A binder to this site on a LexA family transcriptional regulator from Nitrobacteraceae faces a surface crowded with charge. Arginines and lysines lie among aspartates and glutamates, with small nonpolar patches between them. Covering such a surface displaces water from charged groups, a cost that suitable polar partners must repay. The binder is a nanobody (VHH) of 118 residues. All structures and rankings are computed, so they predict binding and do not measure it.

Target sequence: MPKSLIHRLQETRLALGNKGKPLSQTRFGEMIGVSQAAVSRWEKAEDQPTEENLLKLIEIEPSFAEFLPIRAQNLPVYSMVAAGKLSAAPTIEQAHIAELKRLPVAGLPKGQYFILQVNGDSMSRIAPDGAYIVVDRGDRTPITGKCYIFMVNGEATFKRYRAKPLRLEPVSFNLDHDPIELDDLEGISVVGRVVKVFMDL

Starting nanobody: QVKLEESGGGLVQAGGSLRLSCAASGSTSSIDGMGWFRQAPGKEREFVADISRSGRFIYYADSVKGRFTIYRDNYKNTVYLQMNSLKPEDTAVYYCNALTRGPFKEYWGQGTQVTVSS

The predicted pose of the binder on its target:
């Protein structure tokens, strides 16, 4: 249990608090799905957050990511055309899609990941044409402000989700891209959340 | 971290106007979309208006179209809501909302009360 993790927990509760009073351990625990007793034991160095706990902490305060174990996963790379078949199968292996290659990616929690290569510039502020994007196939419930691969009219598209009003947004330097405006999600499927962007130079 | 601070609320007679302001501070270079939601007592928070970073995409709730105008000043990191032809039904706490890029997070202000008397 690193002392820096304890310090980070206390700083985070203070930052979430009001008028110099830290957010209570009870309220903080509710935000991440744990008891007050669990938060207390962490801050007393009597227990430590699980990896699942750390992932929820990262959603509140990204600097908690430094406490995840460093590991590389060799992830398969597919073309964007394969996204529909990858989303339709129960597992990546059961899609029976030939991978183009594998690339090591560090810093990912346990999950079902694959890599796509960006084709086009509709998300160029985040991922330029030719960038690799890591897709979490297990994260398919869209949240406002997060980026996903969607299947729309049989084609994969990389967009940012907005719930209100419902739409899929480009995030691009090219202003010719328009949002995809939707009445509901019935005509689309979510392939997975885009969680990392990188390029080999 | 982004911090949002609303102002401009108050009491106004039906048919009147108010302009709400929301100033962003902190890591403001990451701010992308900004907008307004409102919540009347006993009701769920509802969407009012949203404006993209460039100002090219603007959205309004049907209930406020033609009466409310959203605009932003990116130098001041401030979004405004001009509310005209106010109705008692517009009475609510109005919350500023901002969406950041890298990391993708949604931020909320503390709210400002708008009360429209008949």
């Amino acid at each position: 249990m690193p002392k820096s993790l304890i310090h980070r927990l206390q700083e985070t509760r203070l930052a979430l608090g009001n008028k110099g009073k830290p957010l209570s351990q009870t309220r903080f625990g509710e935000m991440i799905g744990v008891s007050q007793a669990a938060v207390s034991r962490w801050e007393k160095a009597e227990d430590q957050p699980t990896e699942e706990n750390l992932l929820k902490l990262i959603e509140i305060e990204p600097s908690f990511a430094e406490f995840l174990p460093i590991r590389a996963q060799n992830l398969p790379v597919y073309s964007m055309v394969a996204a529909g078949k990858l989303s339709a199968a129960p597992t990546i292996e059961q899609a029976h899609i030939a991978e183009l290659k594998r690339l090591p990616v560090a810093g990912l929690p346990k999950g079902q990941y694959f890599i796509l290569q960006v084709n086009g510039d509709s998300m160029s502020r985040i991922a330029p044409d030719g960038a690799y994007i890591v897709v979490d196939r297990g994260d398919r419930t869209p949240i406002t402000g997060k980026c996903y691969i969607f299947m729309v009219n049989g084609e994969a598209t990389f967009k940012r989700y907005r719930a209100k009003p419902l739409r899929l947004e480009p995030v691009s330097f090219n202003l010719d891209h328009d949002p995809i405006e939707l009445d509901d999600l019935e005509g689309i499927s979510v392939v997975g959340r885009v969680v990392k962007v990188f390029m080999d130079l | 971290q982004v911090k949002l601070e609303e102002s401009g609320g108050g009491l106004v007679q039906a048919g009147g106007s108010l302009r709400l302001s929301c100033a962003a501070s902190g890591s403001t270079s990451s701010i992308d979309g900004m907008g307004w939601f409102r919540q009347a007592p006993g009701k769920e928070r509802e969407f009012v208006a949203d404006i993209s970073r460039s100002g090219r995409f603007i959205y309004y709730a049907d209930s406020v179209k033609g009466r409310f105008t959203i605009y932003r000043d990116n130098y001041k990191n401030t979004v405004y809501l001009q509310m005209n032809s106010l109705k008692p039904e517009d009475t609510a706490v109005y919350y500023c909302n901002a969406l950041t890029r890298g990391p993708f997070k949604e931020y909320w202000g503390q709210g400002t009360q708008v009360t429209v008397s008949s």

Numbering runs sequentially along each chain and follows no antibody scheme. All mutations are in the nanobody's binding loops (CDRs). Each trial is compared with the reference, the best design so far. Initially this is the starting nanobody, which has no reliable predicted placement on the target.

## Trial 1: Y59R and F104W

Y59R puts a positive charge in CDR2, and F104W enlarges an aromatic side chain in CDR3. Neither original residue has known contacts. The variant ranks worse. Its placement is also uncertain, so there is no interface from which to read a cause.

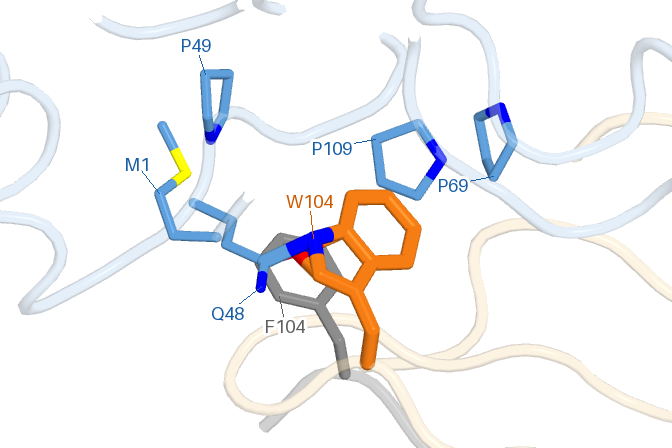
F104W near target Gln48, Pro49 and Pro69, with the old binder laid onto the new pose; in close-ups the old side chain is gray, the new one orange and target residues blue. Only one of the repeated predictions is pictured each time, with dashes for its possible hydrogen bonds; some don't hold up in repeat predictions, and the text doesn't count them.

## Trial 2: D32W and R56Y

Aromatic rings replace two charged residues without assigned partners, Asp32 in CDR1 and Arg56 in CDR2. This pair ranks below the reference. The added ring surface produces no dependable binding mode.

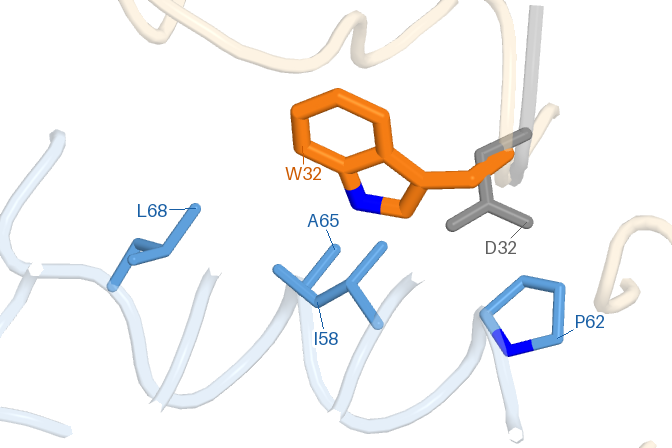
D32W near target Ile58, Pro62 and Leu68, with the old binder laid onto the new pose.

## Trial 3: D32N and F104Y

D32N removes a charge while preserving shape, and F104Y adds a hydroxyl to the ring. The partners of both original residues are unknown. The result is a worse ranking, and the nanobody's position stays unresolved.

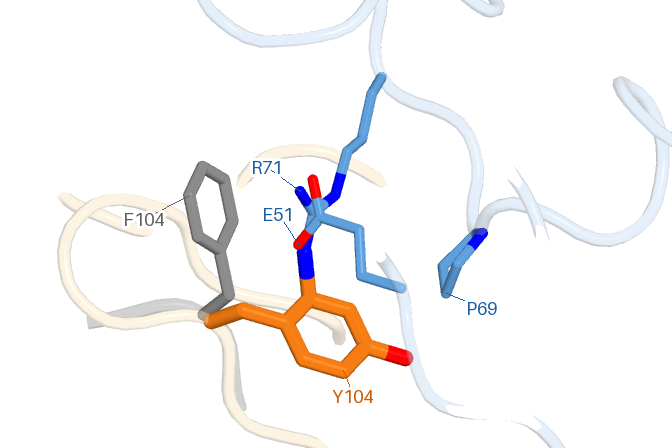
F104Y near target Glu51, Pro69 and Arg71, with the old binder laid onto the new pose.

## Trial 4: R56D and Y59V

Within CDR2, where no contacts are established, R56D reverses a charge and Y59V trades a phenol for a small branched side chain. The design ranks worse. Without a trustworthy model of the complex, the loss cannot be traced to either change.

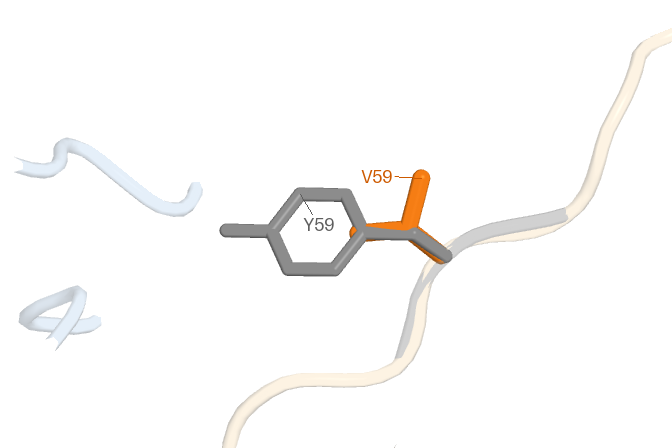
Y59V, with the old binder laid onto the new pose and no target residue close enough to draw.

## Trial 5: R56Y and L99F

Tyrosine at position 56 is now paired with phenylalanine in place of Leu99, a CDR3 residue whose surroundings on the target are undefined. Together they rank worse than the reference. Neither ring gains an identifiable partner.

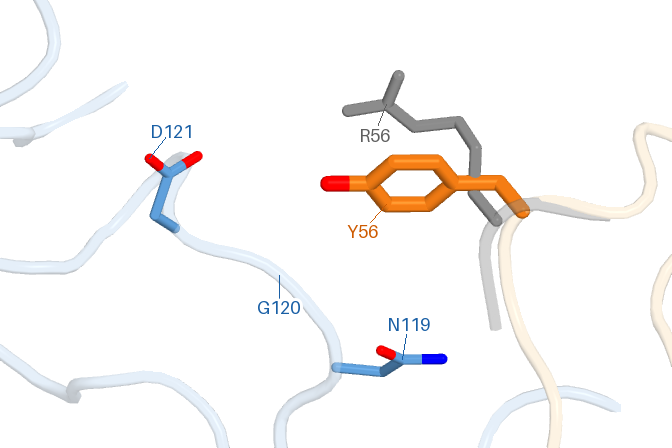
R56Y near target Asn119, Gly120 and Asp121, with the old binder laid onto the new pose.

## Trial 6: R56E and L99I

R56E reverses the CDR2 charge with a longer acid, while L99I moves a side-chain branch closer to the backbone. No contacts can be given for either old residue. The ranking worsens, and the modelled orientation remains too doubtful to explain why.

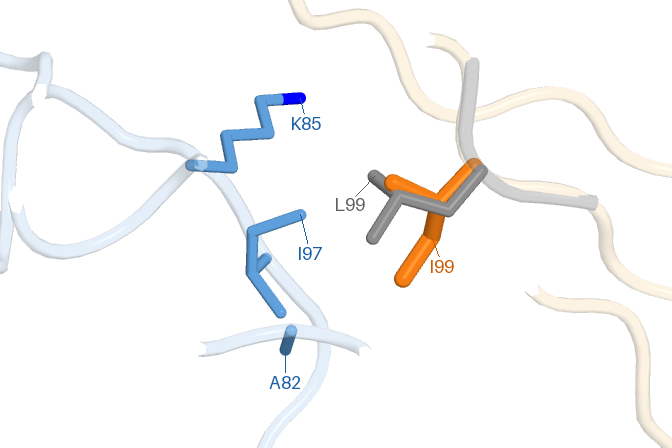
L99I near target Ala82, Lys85 and Ile97, with the old binder laid onto the new pose.

## Trial 7: L99I

Here isoleucine alone replaces the unplaced Leu99, changing shape but not size. The single mutant ranks worse and has no reliable placement. Isoleucine therefore brings no predicted benefit to the starting sequence on its own.

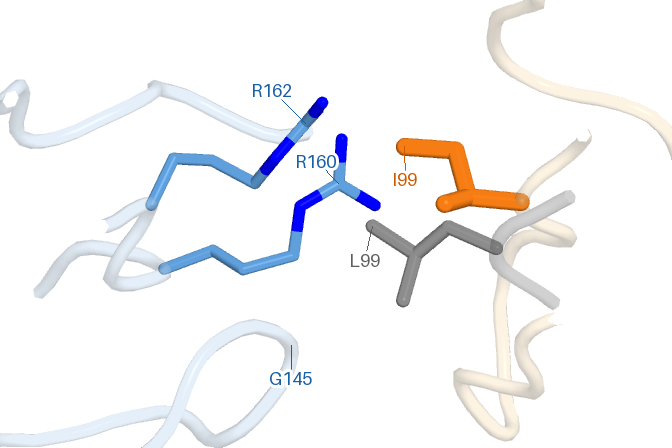
L99I near target Gly145, Arg160 and Arg162.

## Trial 8: D50Q

Asp50 in CDR2, which has no assigned partner, becomes a longer, neutral glutamine. This change ranks below the reference. The acid may be useful, but an uncertain complex cannot show how.

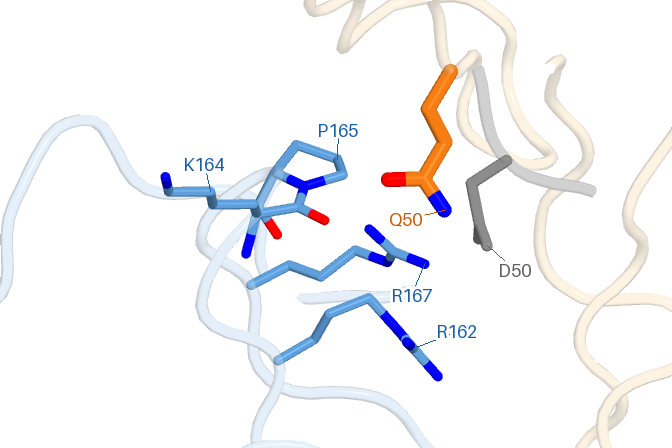
D50Q near target Arg162, Lys164, Pro165 and Arg167.

## Trial 9: R56D and Y59L

The reversal to aspartate at position 56 is combined with leucine in place of Tyr59. The original contacts are still unknown. The combination ranks worse and yields no credible binding mode, so the starting nanobody remains the reference.

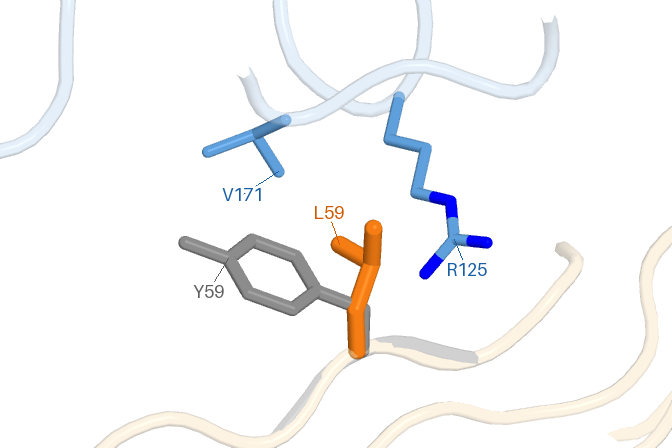
Y59L near target Arg125 and Val171, with the old binder laid onto the new pose.

## Trial 10: F104P

Phe104 in CDR3, with no defined contacts, becomes proline, which is smaller and restricts the backbone. The mutant ranks better and becomes the reference.

The nanobody now has a well-defined predicted position, with Pro104 resting against target Gly145. Proline may hold CDR3 in a suitable shape, or simply remove a ring too bulky for this spot. Either reading fits the worse rankings with tryptophan and tyrosine here, although both came with a second mutation.

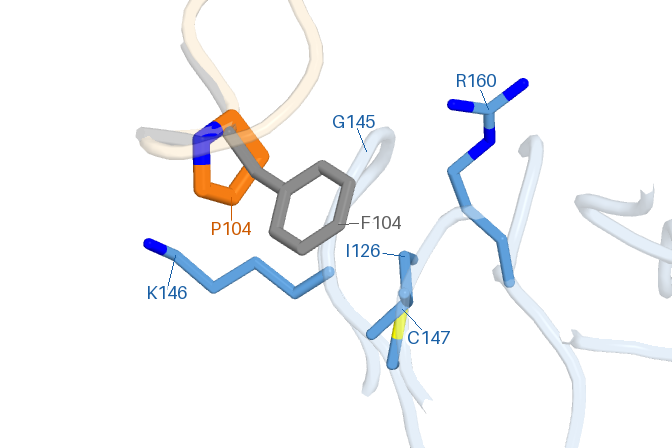
F104P near target Ile126, Gly145, Lys146, Cys147 and Arg160.

## Trial 11: F57L and L99I

F57L removes a CDR2 ring that lies against target Asp178 and Pro179. L99I reshapes a side chain that touches target Gly145, Arg160 and Arg162. The variant ranks far worse, and its placement is no longer reliable.

Aromatic faces pack well against proline, so losing the ring beside Pro179 is a plausible cause. Isoleucine may also contribute, since the changes are not separated.

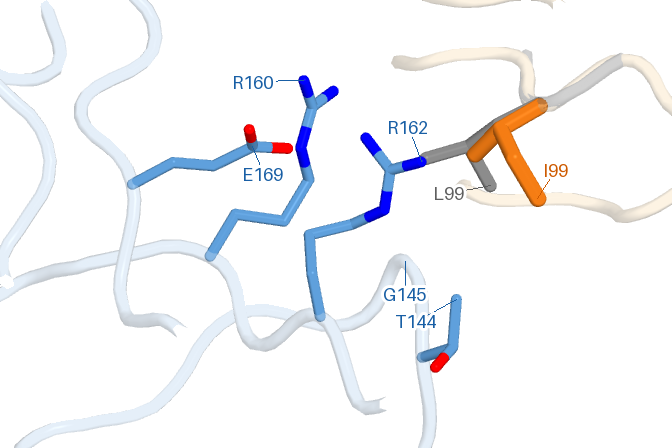
L99I near target Gly145, Arg160 and Arg162, with the variant laid onto the earlier design's pose.

## Trial 12: Y59F

The nanobody's Tyr59 contacts target Pro165, Arg167 and Glu181, and forms a hydrogen bond with Glu181. Y59F deletes only its hydroxyl. The ranking is far worse, and the defined binding mode disappears.

Because the ring remains, the hydrogen bond to Glu181 is probably important for anchoring CDR2. The arginine, valine and leucine tried earlier also lack this phenol, though those paired trials are weaker evidence.

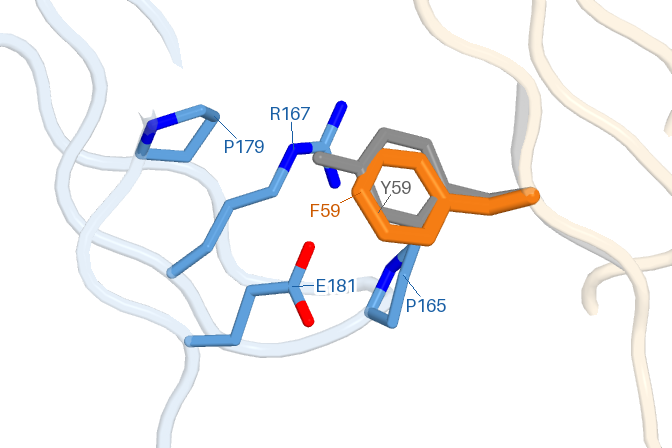
Y59F near target Pro165, Arg167 and Glu181, with the variant laid onto the earlier design's pose.

## Trial 13: D50S and Y59E

D50S removes an acid that forms salt bridges with target Arg162 and Arg167. Y59E puts an acid in place of the tyrosine that meets Pro165, Arg167 and Glu181. The pair ranks far below the reference, with no dependable placement.

Serine cannot balance the arginines' charge, and glutamate would give up ring packing while probably repelling Glu181. Either could account for the loss. The earlier result with D50Q is consistent with a need for the acid at position 50.

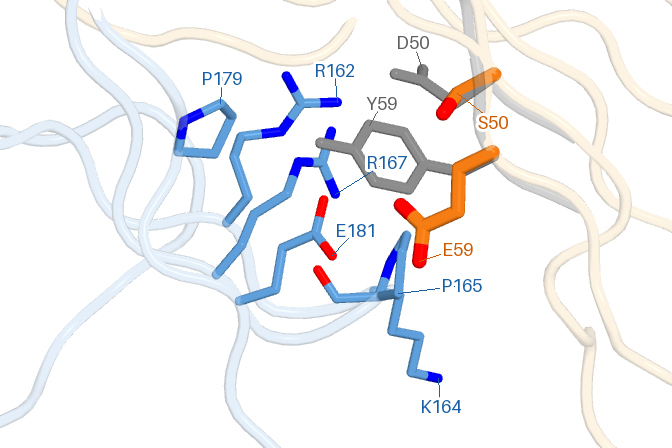
D50S and Y59E near target Arg162, Pro165, Arg167 and Glu181, with the variant laid onto the earlier design's pose.

## Trial 14: R53G and L99I

R53G removes a CDR2 side chain whose positive charge sits close to target Arg125. L99I again alters the residue against Gly145, Arg160 and Arg162. This design ranks better, and both mutations enter the reference.

Gly53 makes no consistent contact, and Ile99 keeps the leucine's partners. The backbone of Pro104 gains a hydrogen bond to target Lys146, while Pro104 leaves Gly145 and the nanobody's Arg101 leaves target Ile126. Relief of repulsion from Arg125 is a likely explanation, given that L99I has not helped before. R53G is not tested alone, however, so the gain belongs to the pair.

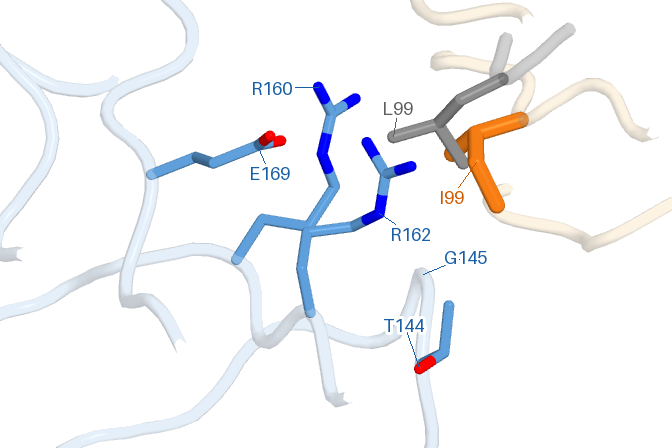
L99I near target Thr144, Gly145, Arg160 and Arg162.

## Trial 15: F57Y and R101Y

F57Y adds a hydroxyl to the ring beside target Asp178 and Pro179. R101Y replaces a CDR3 arginine that touches target Val171 and Arg125, where it brings like charges together. The variant ranks far better and is carried forward.

Tyr57 retains its packing and adds a hydrogen bond to Asp178, while the nanobody's Arg56 loses its salt bridge to that residue. Tyr101 forms a hydrogen bond with Arg125 and lies against Arg125, Ile126 and Val171. Pro104 also gains contact with target Cys147. Both tyrosines appear to suit mixed polar and nonpolar surroundings, and Tyr101 removes a likely repulsion, but their shares of the gain are unknown.

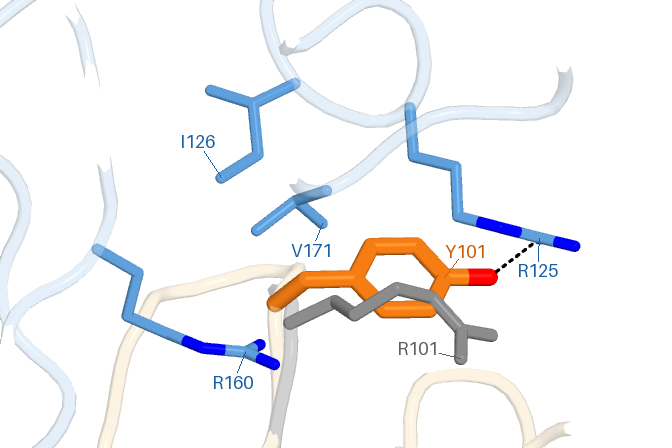
R101Y near target Arg125, Ile126, Arg160 and Val171.

## The resulting design

The best design carries R53G, F57Y, L99I, R101Y and F104P. It ranks far better than the start and has a confidently predicted interface.

Final nanobody: QVKLEESGGGLVQAGGSLRLSCAASGSTSSIDGMGWFRQAPGKEREFVADISGSGRYIYYADSVKGRFTIYRDNYKNTVYLQMNSLKPEDTAVYYCNAITYGPPKEYWGQGTQVTVSS

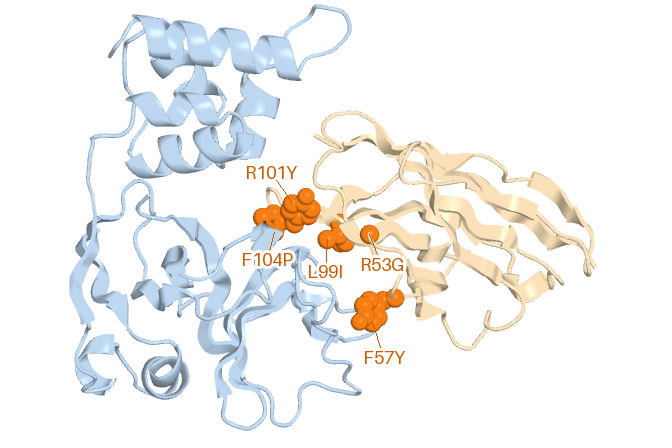
The whole final complex, with the target pale blue, the binder pale orange and side chains that differ from the start as orange spheres.

## What the predictions favor

In CDR2, the predictions favor an acid at position 50 facing target Arg162 and Arg167, despite nearby Glu169, and tyrosines at 57 and 59 that pack against target prolines and reach Asp178 and Glu181. The Tyr59 hydroxyl has the most direct support. In CDR3, they favor proline at 104 beside target Lys146 and Cys147, tyrosine at 101 beside Arg125, and an aliphatic side chain at 99, with no demonstrated advantage for isoleucine over leucine.

Other modelled contacts are not tested individually. The nanobody's Asp32 pairs with target Arg160, Arg56 bonds to the backbone of target Leu175, and Glu106 touches target Thr144. Framework residues Phe37 and Phe47 cover target Lys164, with Phe47 also meeting Pro165.

The predictions argue against positive charge near target Arg125, a bulky ring at 104, neutralizing Asp50, and removing the ring at 57 or the hydroxyl at 59. Overall they favor acids opposite the target's clustered arginines, and tyrosines wherever a charged group borders a nonpolar patch.